# Nanobody mutations against a microbial-type PARG catalytic domain

The target was a microbial-type PARG catalytic domain-containing protein from Liquorilactobacillus.

Target sequence: MTNLTPTDYRNIAHHTMNLYQVEMNGLPQHSKLVKQLLVPNKNSSQNQTRIFVKNENLLTRLKKIPVGTKIGILSFASPIIIGGNFKAGINAQEQTICRNSYLYPELLQFRREYYYYNQQHENQGFYSRRMIVSQQVKFLRDETEMNYLRPARMIDVVSMAAPDVSLMKKKHYPISQRELRADLRWRITQILRQFAALGDQDLILGAFGCGSFENDAWMVAKIFQQQLTTTEFATAFKNIYFSITDLKQTAVFTAILSEHPRPLVDQK

Starting nanobody, numbered sequentially rather than by an antibody scheme: DVQLQASGGGSVQAGGSLRLSCVASQNIDSFKFVGWYRQVPGSQRERVALIVDDIKLYAGSVEGRFTISRDNAKNSIYLQMNNLKPEDSAVYYCRAFGRNDYWGQGTQVTVSS

Modelled complex:
Amino acid sequence: MTNLTPTDYRNIAHHTMNLYQVEMNGLPQHSKLVKQLLVPNKNSSQNQTRIFVKNENLLTRLKKIPVGTKIGILSFASPIIIGGNFKAGINAQEQTICRNSYLYPELLQFRREYYYYNQQHENQGFYSRRMIVSQQVKFLRDETEMNYLRPARMIDVVSMAAPDVSLMKKKHYPISQRELRADLRWRITQILRQFAALGDQDLILGAFGCGSFENDAWMVAKIFQQQLTTTEFATAFKNIYFSITDLKQTAVFTAILSEHPRPLVDQK
Amino acid sequence: DVQLQASGGGSVQAGGSLRLSCVASQNIDSFKFVGWYRQVPGSQRERVALIVDDIKLYAGSVEGRFTISRDNAKNSIYLQMNNLKPEDSAVYYCRAFGRNDYWGQGTQVTVSS
């Protein structure tokens, strides 16, 4: 874990954007907005998908995955704030990605169709089920070690928001466990289908929506466990890493993902 | 094979306390996960408390009232239950799991109003 300050995070963010201007000026961008439910893929590997849960930063995990592996990372997107306001020095998962990669410029393309649209369609905290899919985003560094990645890594990123339970509580909207479970299952299925359609071998996921959006980690972990044991996803990927920085959420995901017939693969 | 023996259940009035014990037949230091579950007849078994590595996790309905602990020297798992309520009445099962999965036989807890 790094002991970086908000000022350190702001400086890292500015440096990344300066590098983008120099390196990527005039080069094409590779992102799209997905509005529709994806159809199931018939992708399968020869082997069952292996699942790992670790108390770690996603960038630390990214470094450990062999160069040449096709990697997908789930960004826990803000539905209404581009890059989760990472330039303000906030230290959460989306901001960590945006500080250390060229994701933010890809997100700017969807100011109207994703961020403004969601602002106009709050839907009692559900917003929309749209997602931004950004292919081959350049990841520059692991800020936890203050070192640049050598080589830089080219990563597929899916940006998806969870329901905002924190907003539902604040505004006294009715909160239905059944509706939350159904909505989260839909979003998680969509995320996994998108990574499968891209042909990603290794996924870096985490405690989706369990931070500032206050979704129940037990529920979210159970939905992932249920989906990853279906015929559709059980052999769809090589490795899935749940890289989680909160100790209690790591423990919850570890317990849930080991309860039923796919015990966790132990770390060496 | 590991065998788990649960004990310490009984009848108590609301507001009372009980301490459940679970003794393993072999060393349990290697079990990453130990915990207590409970079941009311006709319902699914529900998670009450877990230790995952060194992190203690509780169901919302018991947090602040129940405390899970383990004593590896005694091969034992404990559940201290304070301020008991009638809805805490159930058969309580201990569990040790990871690579293998072992359950205790259960101990009845009955809380009267």

All structures and binding outcomes were computed, and none was tested by experiment.

## CDR3

Trial 1 made the mutation F97V in CDR3, which was predicted to be a large upgrade to binding. The binder's F97 had only grazed target A255 and S258, whereas valine settled against S258. Binder F33 lost its contact with target T254, but both F33 and binder R95 gained packing against target E259. The smaller side chain may have let its neighbors sit more closely around the end of the target helix. This variant became the reference, the best design so far and the basis for further mutations.

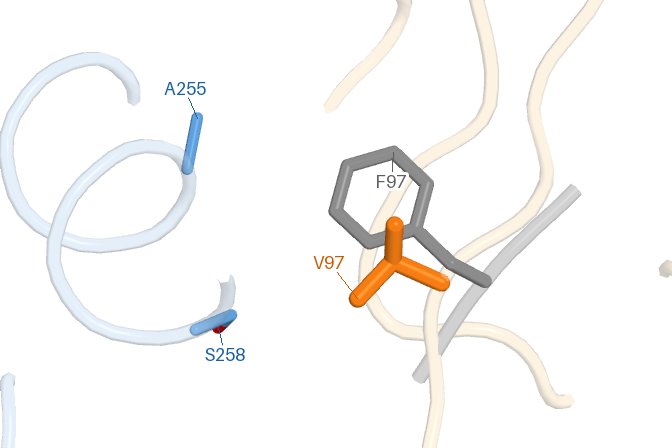
F97V beside target A255 and S258, with the old side chain in gray, the new one in orange and target residues in blue. Each close-up shows one of several predicted models, with close polar atoms joined by dashes; the description keeps to bonds found in a majority of the models.

In trial 2, predicted binding strength for N100G, also in CDR3, was lower than for the reference. Neither residue made a lasting contact with the target, but the pose moved and binder I55 lost its packing against target K248. Glycine allows more backbone freedom, so an indirect effect through the loop was plausible. The mutation was not kept.

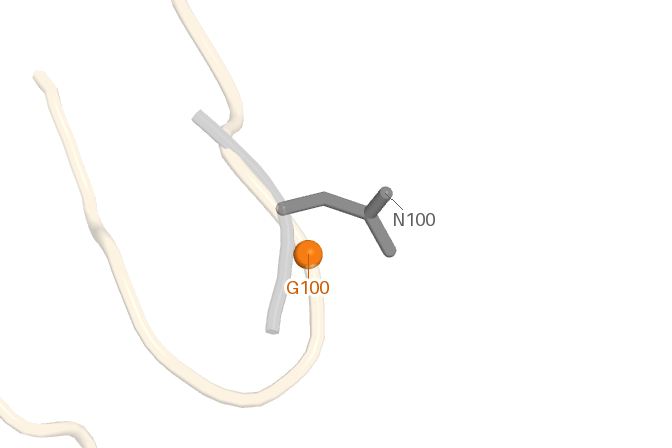
N100G, with no target residue near enough to be drawn.

## CDR2 and CDR1 at the helical face

In trial 3, L57Y in CDR2 sharply decreased the binder's predicted affinity. The leucine had rested against target W218, K248, A251 and V252, a largely nonpolar patch to which lysine can contribute its carbon chain. With tyrosine, the complex could no longer be modelled reliably. The longer, flat side chain probably did not suit a site that closely fitted leucine, and L57 was retained.

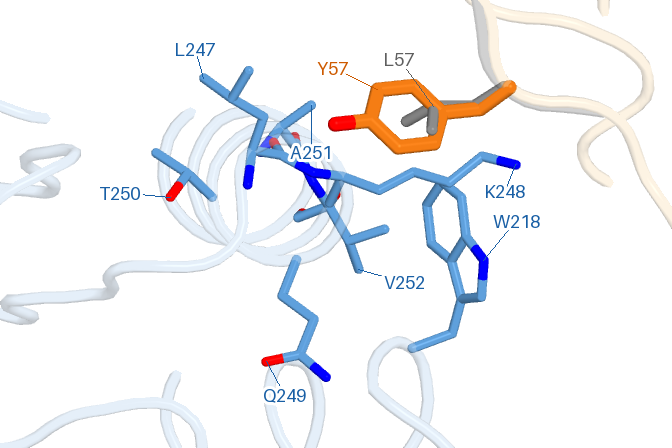
L57Y laid onto the reference pose, among target residues including W218, K248, A251 and V252.

The computed effect of V52W in trial 4, judged against the reference, was a large reduction in binding. This CDR2 valine had lain against target A251 and T254, and the tryptophan variant gave no dependable binding geometry. Those small target residues let the binder come close to the helix, which likely left little room for an indole ring. V52 was retained.

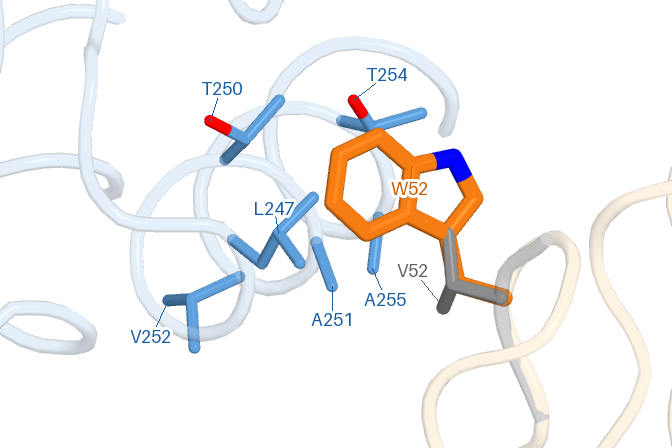
V52W laid onto the reference pose, near target residues including A251, T254 and A255.

Trial 5 combined K32L/F33I/L57G, and the predicted outcome for engagement of the target was a large loss. In CDR1, K32 had contacted target S258, while F33 had covered target A255, S258 and E259. The variant replaced the charge of K32 and the ring of F33 with aliphatic groups, and removed the CDR2 side chain that met target W218. Its placement on the target was uncertain. The loss could not be assigned to any single mutation, and all three were discarded.

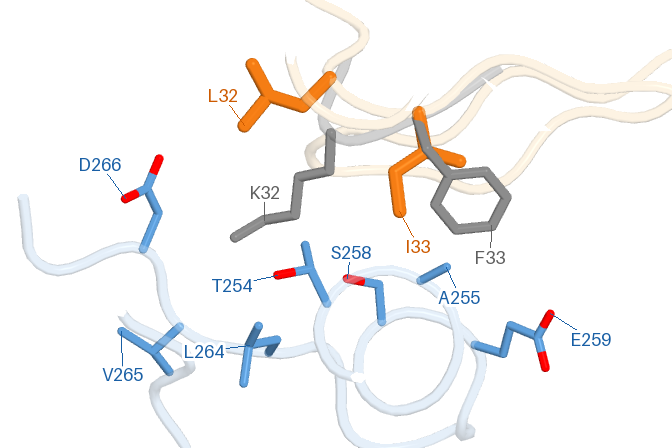
K32L and F33I laid onto the reference pose, near target residues including A255, S258 and E259.

Trial 6 tested L57I, which amounted to a large downgrade in predicted binding. Isoleucine still reached target W218, K248, A251 and V252, but the binder shifted. Its framework residue R47 formed a salt bridge with target E259, while its F33 lost contact with that glutamate. Isoleucine branches closer to the backbone than leucine does, which suggested that shape mattered here as well as hydrophobicity. The reference was unchanged.

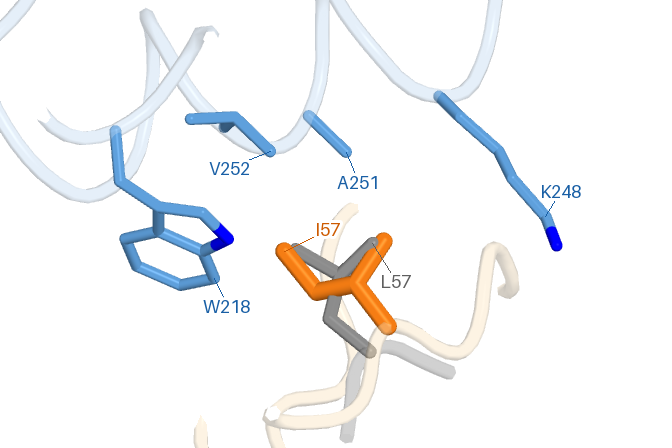
L57I with target W218, K248, A251 and V252.

## CDR3 beside target S258 to H260

In trial 7, predicted binding strength for R99H was about level with the reference. The CDR3 arginine had no persistent target contact, and histidine only brushed target H260. Binder I55 also lost its contact with target K248. The side chain at position 99 appeared to contribute little, and the mutation was not carried forward.

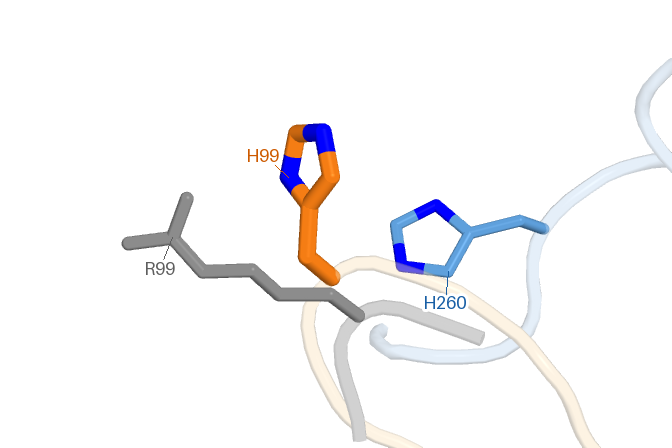
R99H beside target H260.

In trial 8, V97Y decreased the binder's modelled affinity. Valine had contacted only target S258, whereas tyrosine lay against both S258 and E259 and hydrogen-bonded to the S258 backbone. Binder E63 also gained a salt bridge with target K248. However, binder F33 lost S258 and binder I55 lost K248. Since both phenylalanine and tyrosine fared worse than valine, a ring at position 97 probably disturbed the surrounding fit by more than its own contacts could repay. V97 was retained.

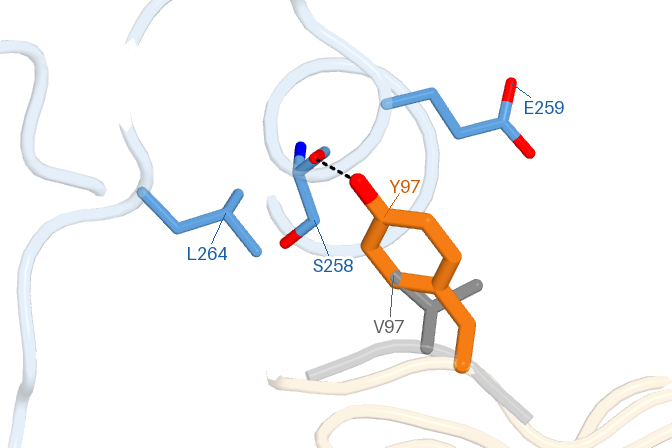
V97Y with target S258, E259 and L264.

The predicted effect of R95S in trial 9 was a large reduction in binding. The arginine, at the base of CDR3, had lain along target E259 and formed a salt bridge with it. Serine has neither the reach nor the charge to do this, and the variant could not be placed reliably on the target. The charge pair was therefore likely an important anchor, and the mutation was discarded.

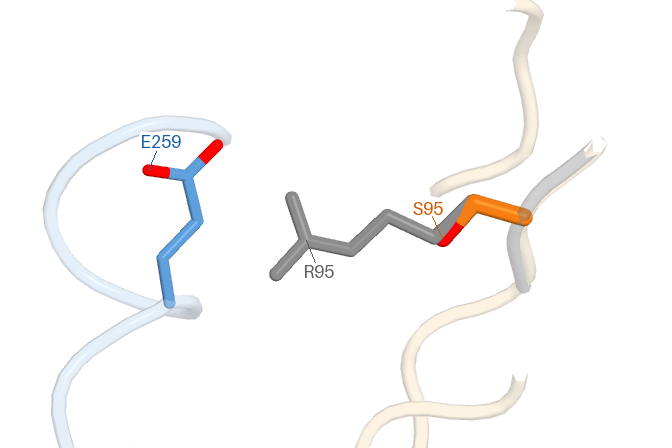
R95S laid onto the reference pose, beside target E259.

## CDR positions around the rim

Trial 10 introduced D29S in CDR1, an upgrade to predicted binding. Neither aspartate nor serine made a sustained target contact, but the backbone of binder R99 gained a hydrogen bond to target H260. The benefit appeared indirect, perhaps arising from a small loop adjustment or the removal of a negative charge. D29S joined F97V in the reference.

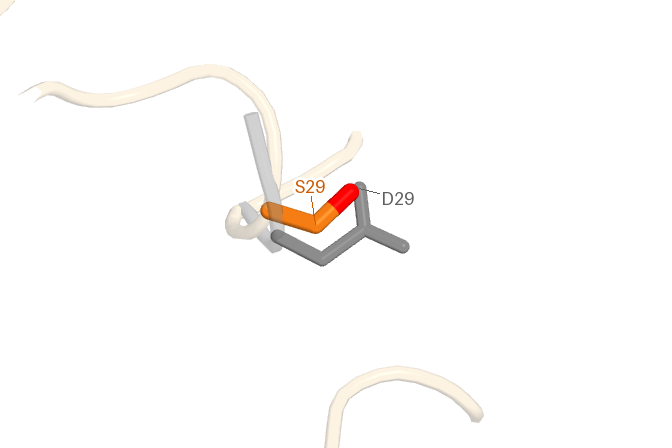
D29S, with no target residue close enough to be shown.

In trial 11, computed binding strength for D53K in CDR2 was higher than for the reference. Neither side chain engaged the target consistently, and the contacts did not explain the gain. Like D29S, the mutation removed an aspartate, so longer-range electrostatics may have contributed. D53K was carried forward.

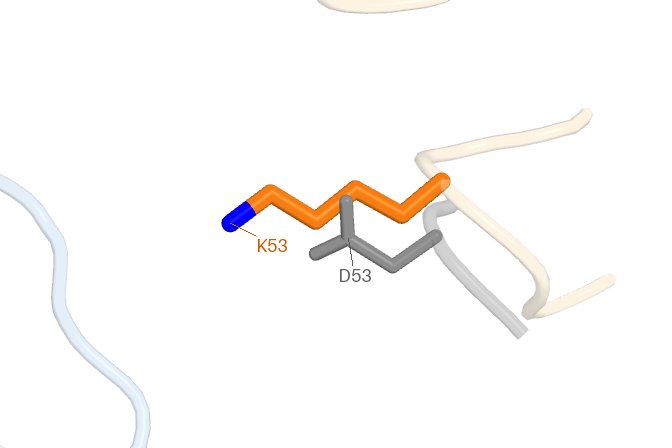
D53K, with no target residue within drawing range.

In trial 12, I55V in CDR2 left the binder's predicted affinity essentially unaltered. Valine preserved isoleucine's contacts with target K248 and A251 and added one with target L247. Either branched nonpolar residue seemed adequate for this part of the helix, and the reference kept I55.

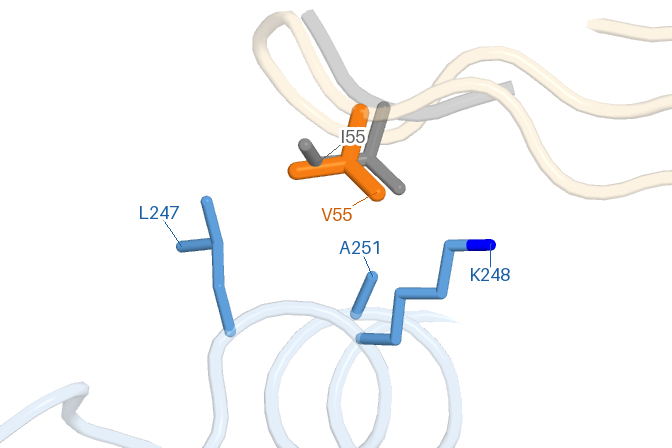
I55V with target L247, K248 and A251.

Trial 13 combined I55V/R95K/N100G, and the predicted effect on binding, judged against the reference, was an improvement. V55 contacted target L247 and A251 but not K248. K95 preserved the salt bridge with target E259 without arginine's packing, and G100 skimmed target H260 as asparagine had. Binder F33 lost target S258, while binder D101 gained packing against E259 and hydrogen bonds to the backbone and side chain of H260.

A rearranged CDR3 may have brought D101 into play, but no single mutation could be credited. I55V alone had been neutral, N100G alone had been unfavorable in an earlier reference, and R95K was not tested separately. All three entered the reference.

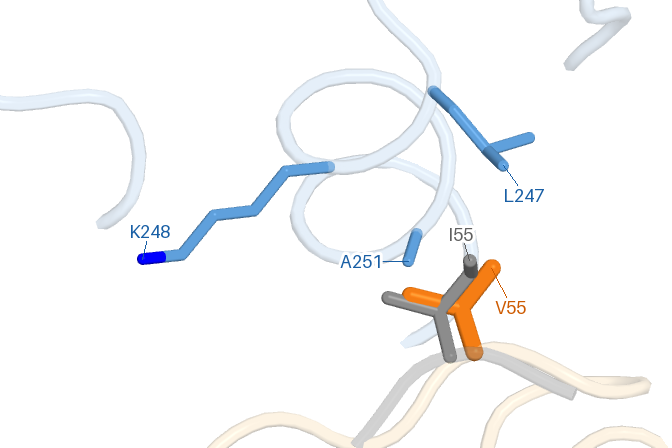
I55V in the combined variant, with target L247, K248 and A251.

## CDR2 around target W218

In trial 14, the predicted outcome of L57R for engagement of the target was a large loss. Leucine's fit against target W218, K248, A251 and V252 gave way to a complex with no well-defined arrangement. Arginine would put a long, charged group on a mostly nonpolar patch beside a lysine. Together with the tyrosine and isoleucine results, this pointed to a need for both leucine's shape and its chemistry. L57 was retained.

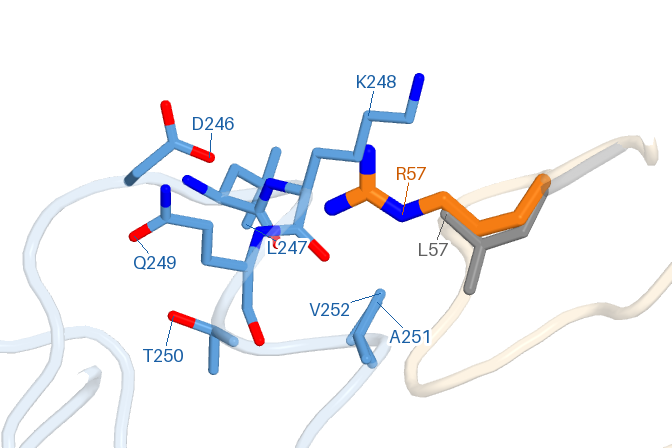
L57R laid onto the reference pose, among target residues including W218, K248, A251 and V252.

Trial 15 tested L50N in CDR2, a large downgrade to predicted binding. Leucine had pressed against target W218, whereas asparagine made only marginal contact, and binder K32 lost its packing against target S258. A polar amide was probably a poor substitute for hydrocarbon against the tryptophan ring. The mutation was not kept.

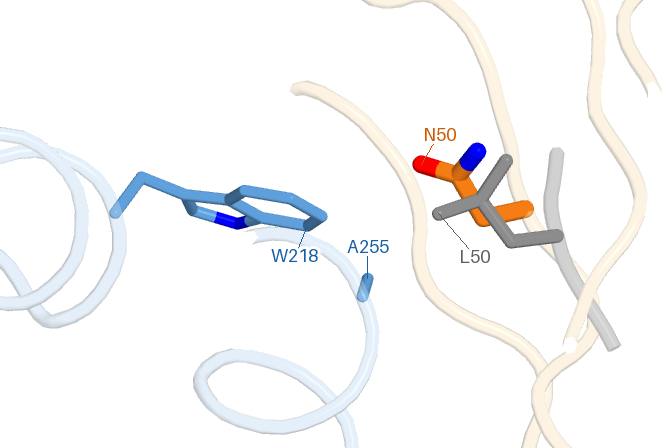
L50N with target W218 and A255.

## The complete interface

The best design came from trial 13 and carried D29S/D53K/I55V/R95K/F97V/N100G. It was predicted to bind far better than the starting nanobody, and its interface was modelled with confidence.

Final sequence: DVQLQASGGGSVQAGGSLRLSCVASQNISSFKFVGWYRQVPGSQRERVALIVKDVKLYAGSVEGRFTISRDNAKNSIYLQMNNLKPEDSAVYYCKAVGRGDYWGQGTQVTVSS

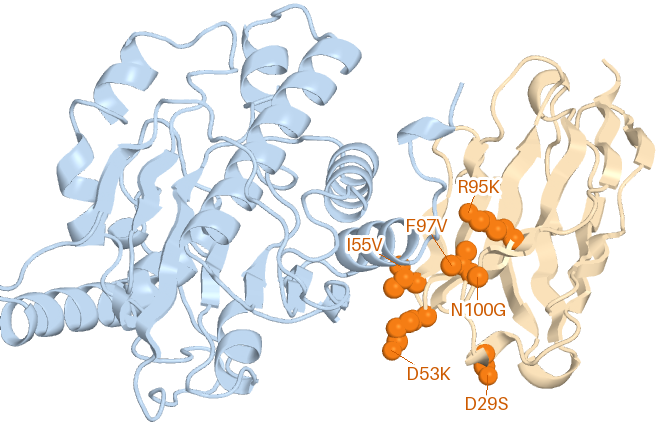
The final complex, with the target in pale blue, the binder in pale orange and side chains that differ from the start as orange spheres.

## What the target wants from a binder

The predictions favored closely fitted nonpolar side chains on the target's helical face. Binder L57 covered target W218, K248, A251 and V252, with binder L50 and R47 also meeting W218. Binder V52 suited target A251 and T254, and either valine or isoleucine served at binder position 55.

Toward the end of the helix, the predictions favored a compact valine at binder position 97 against target S258, and a long, positive side chain at position 95 paired with target E259. In the best design, target H260 formed hydrogen bonds with binder D101 and the backbone of binder R99. Binder K32 and F33 added packing nearby, although neither was tested alone. Outside the direct contacts, serine at binder position 29 and lysine at 53 were preferred to aspartate.

The binder changes to avoid, according to the predictions, were replacing L57 even with isoleucine, placing a bulky ring at 52 or 97, making 50 polar, and putting a short, neutral residue at 95. Added contacts did not by themselves signal stronger predicted binding, and glycine at 100 was favored only as part of a combination.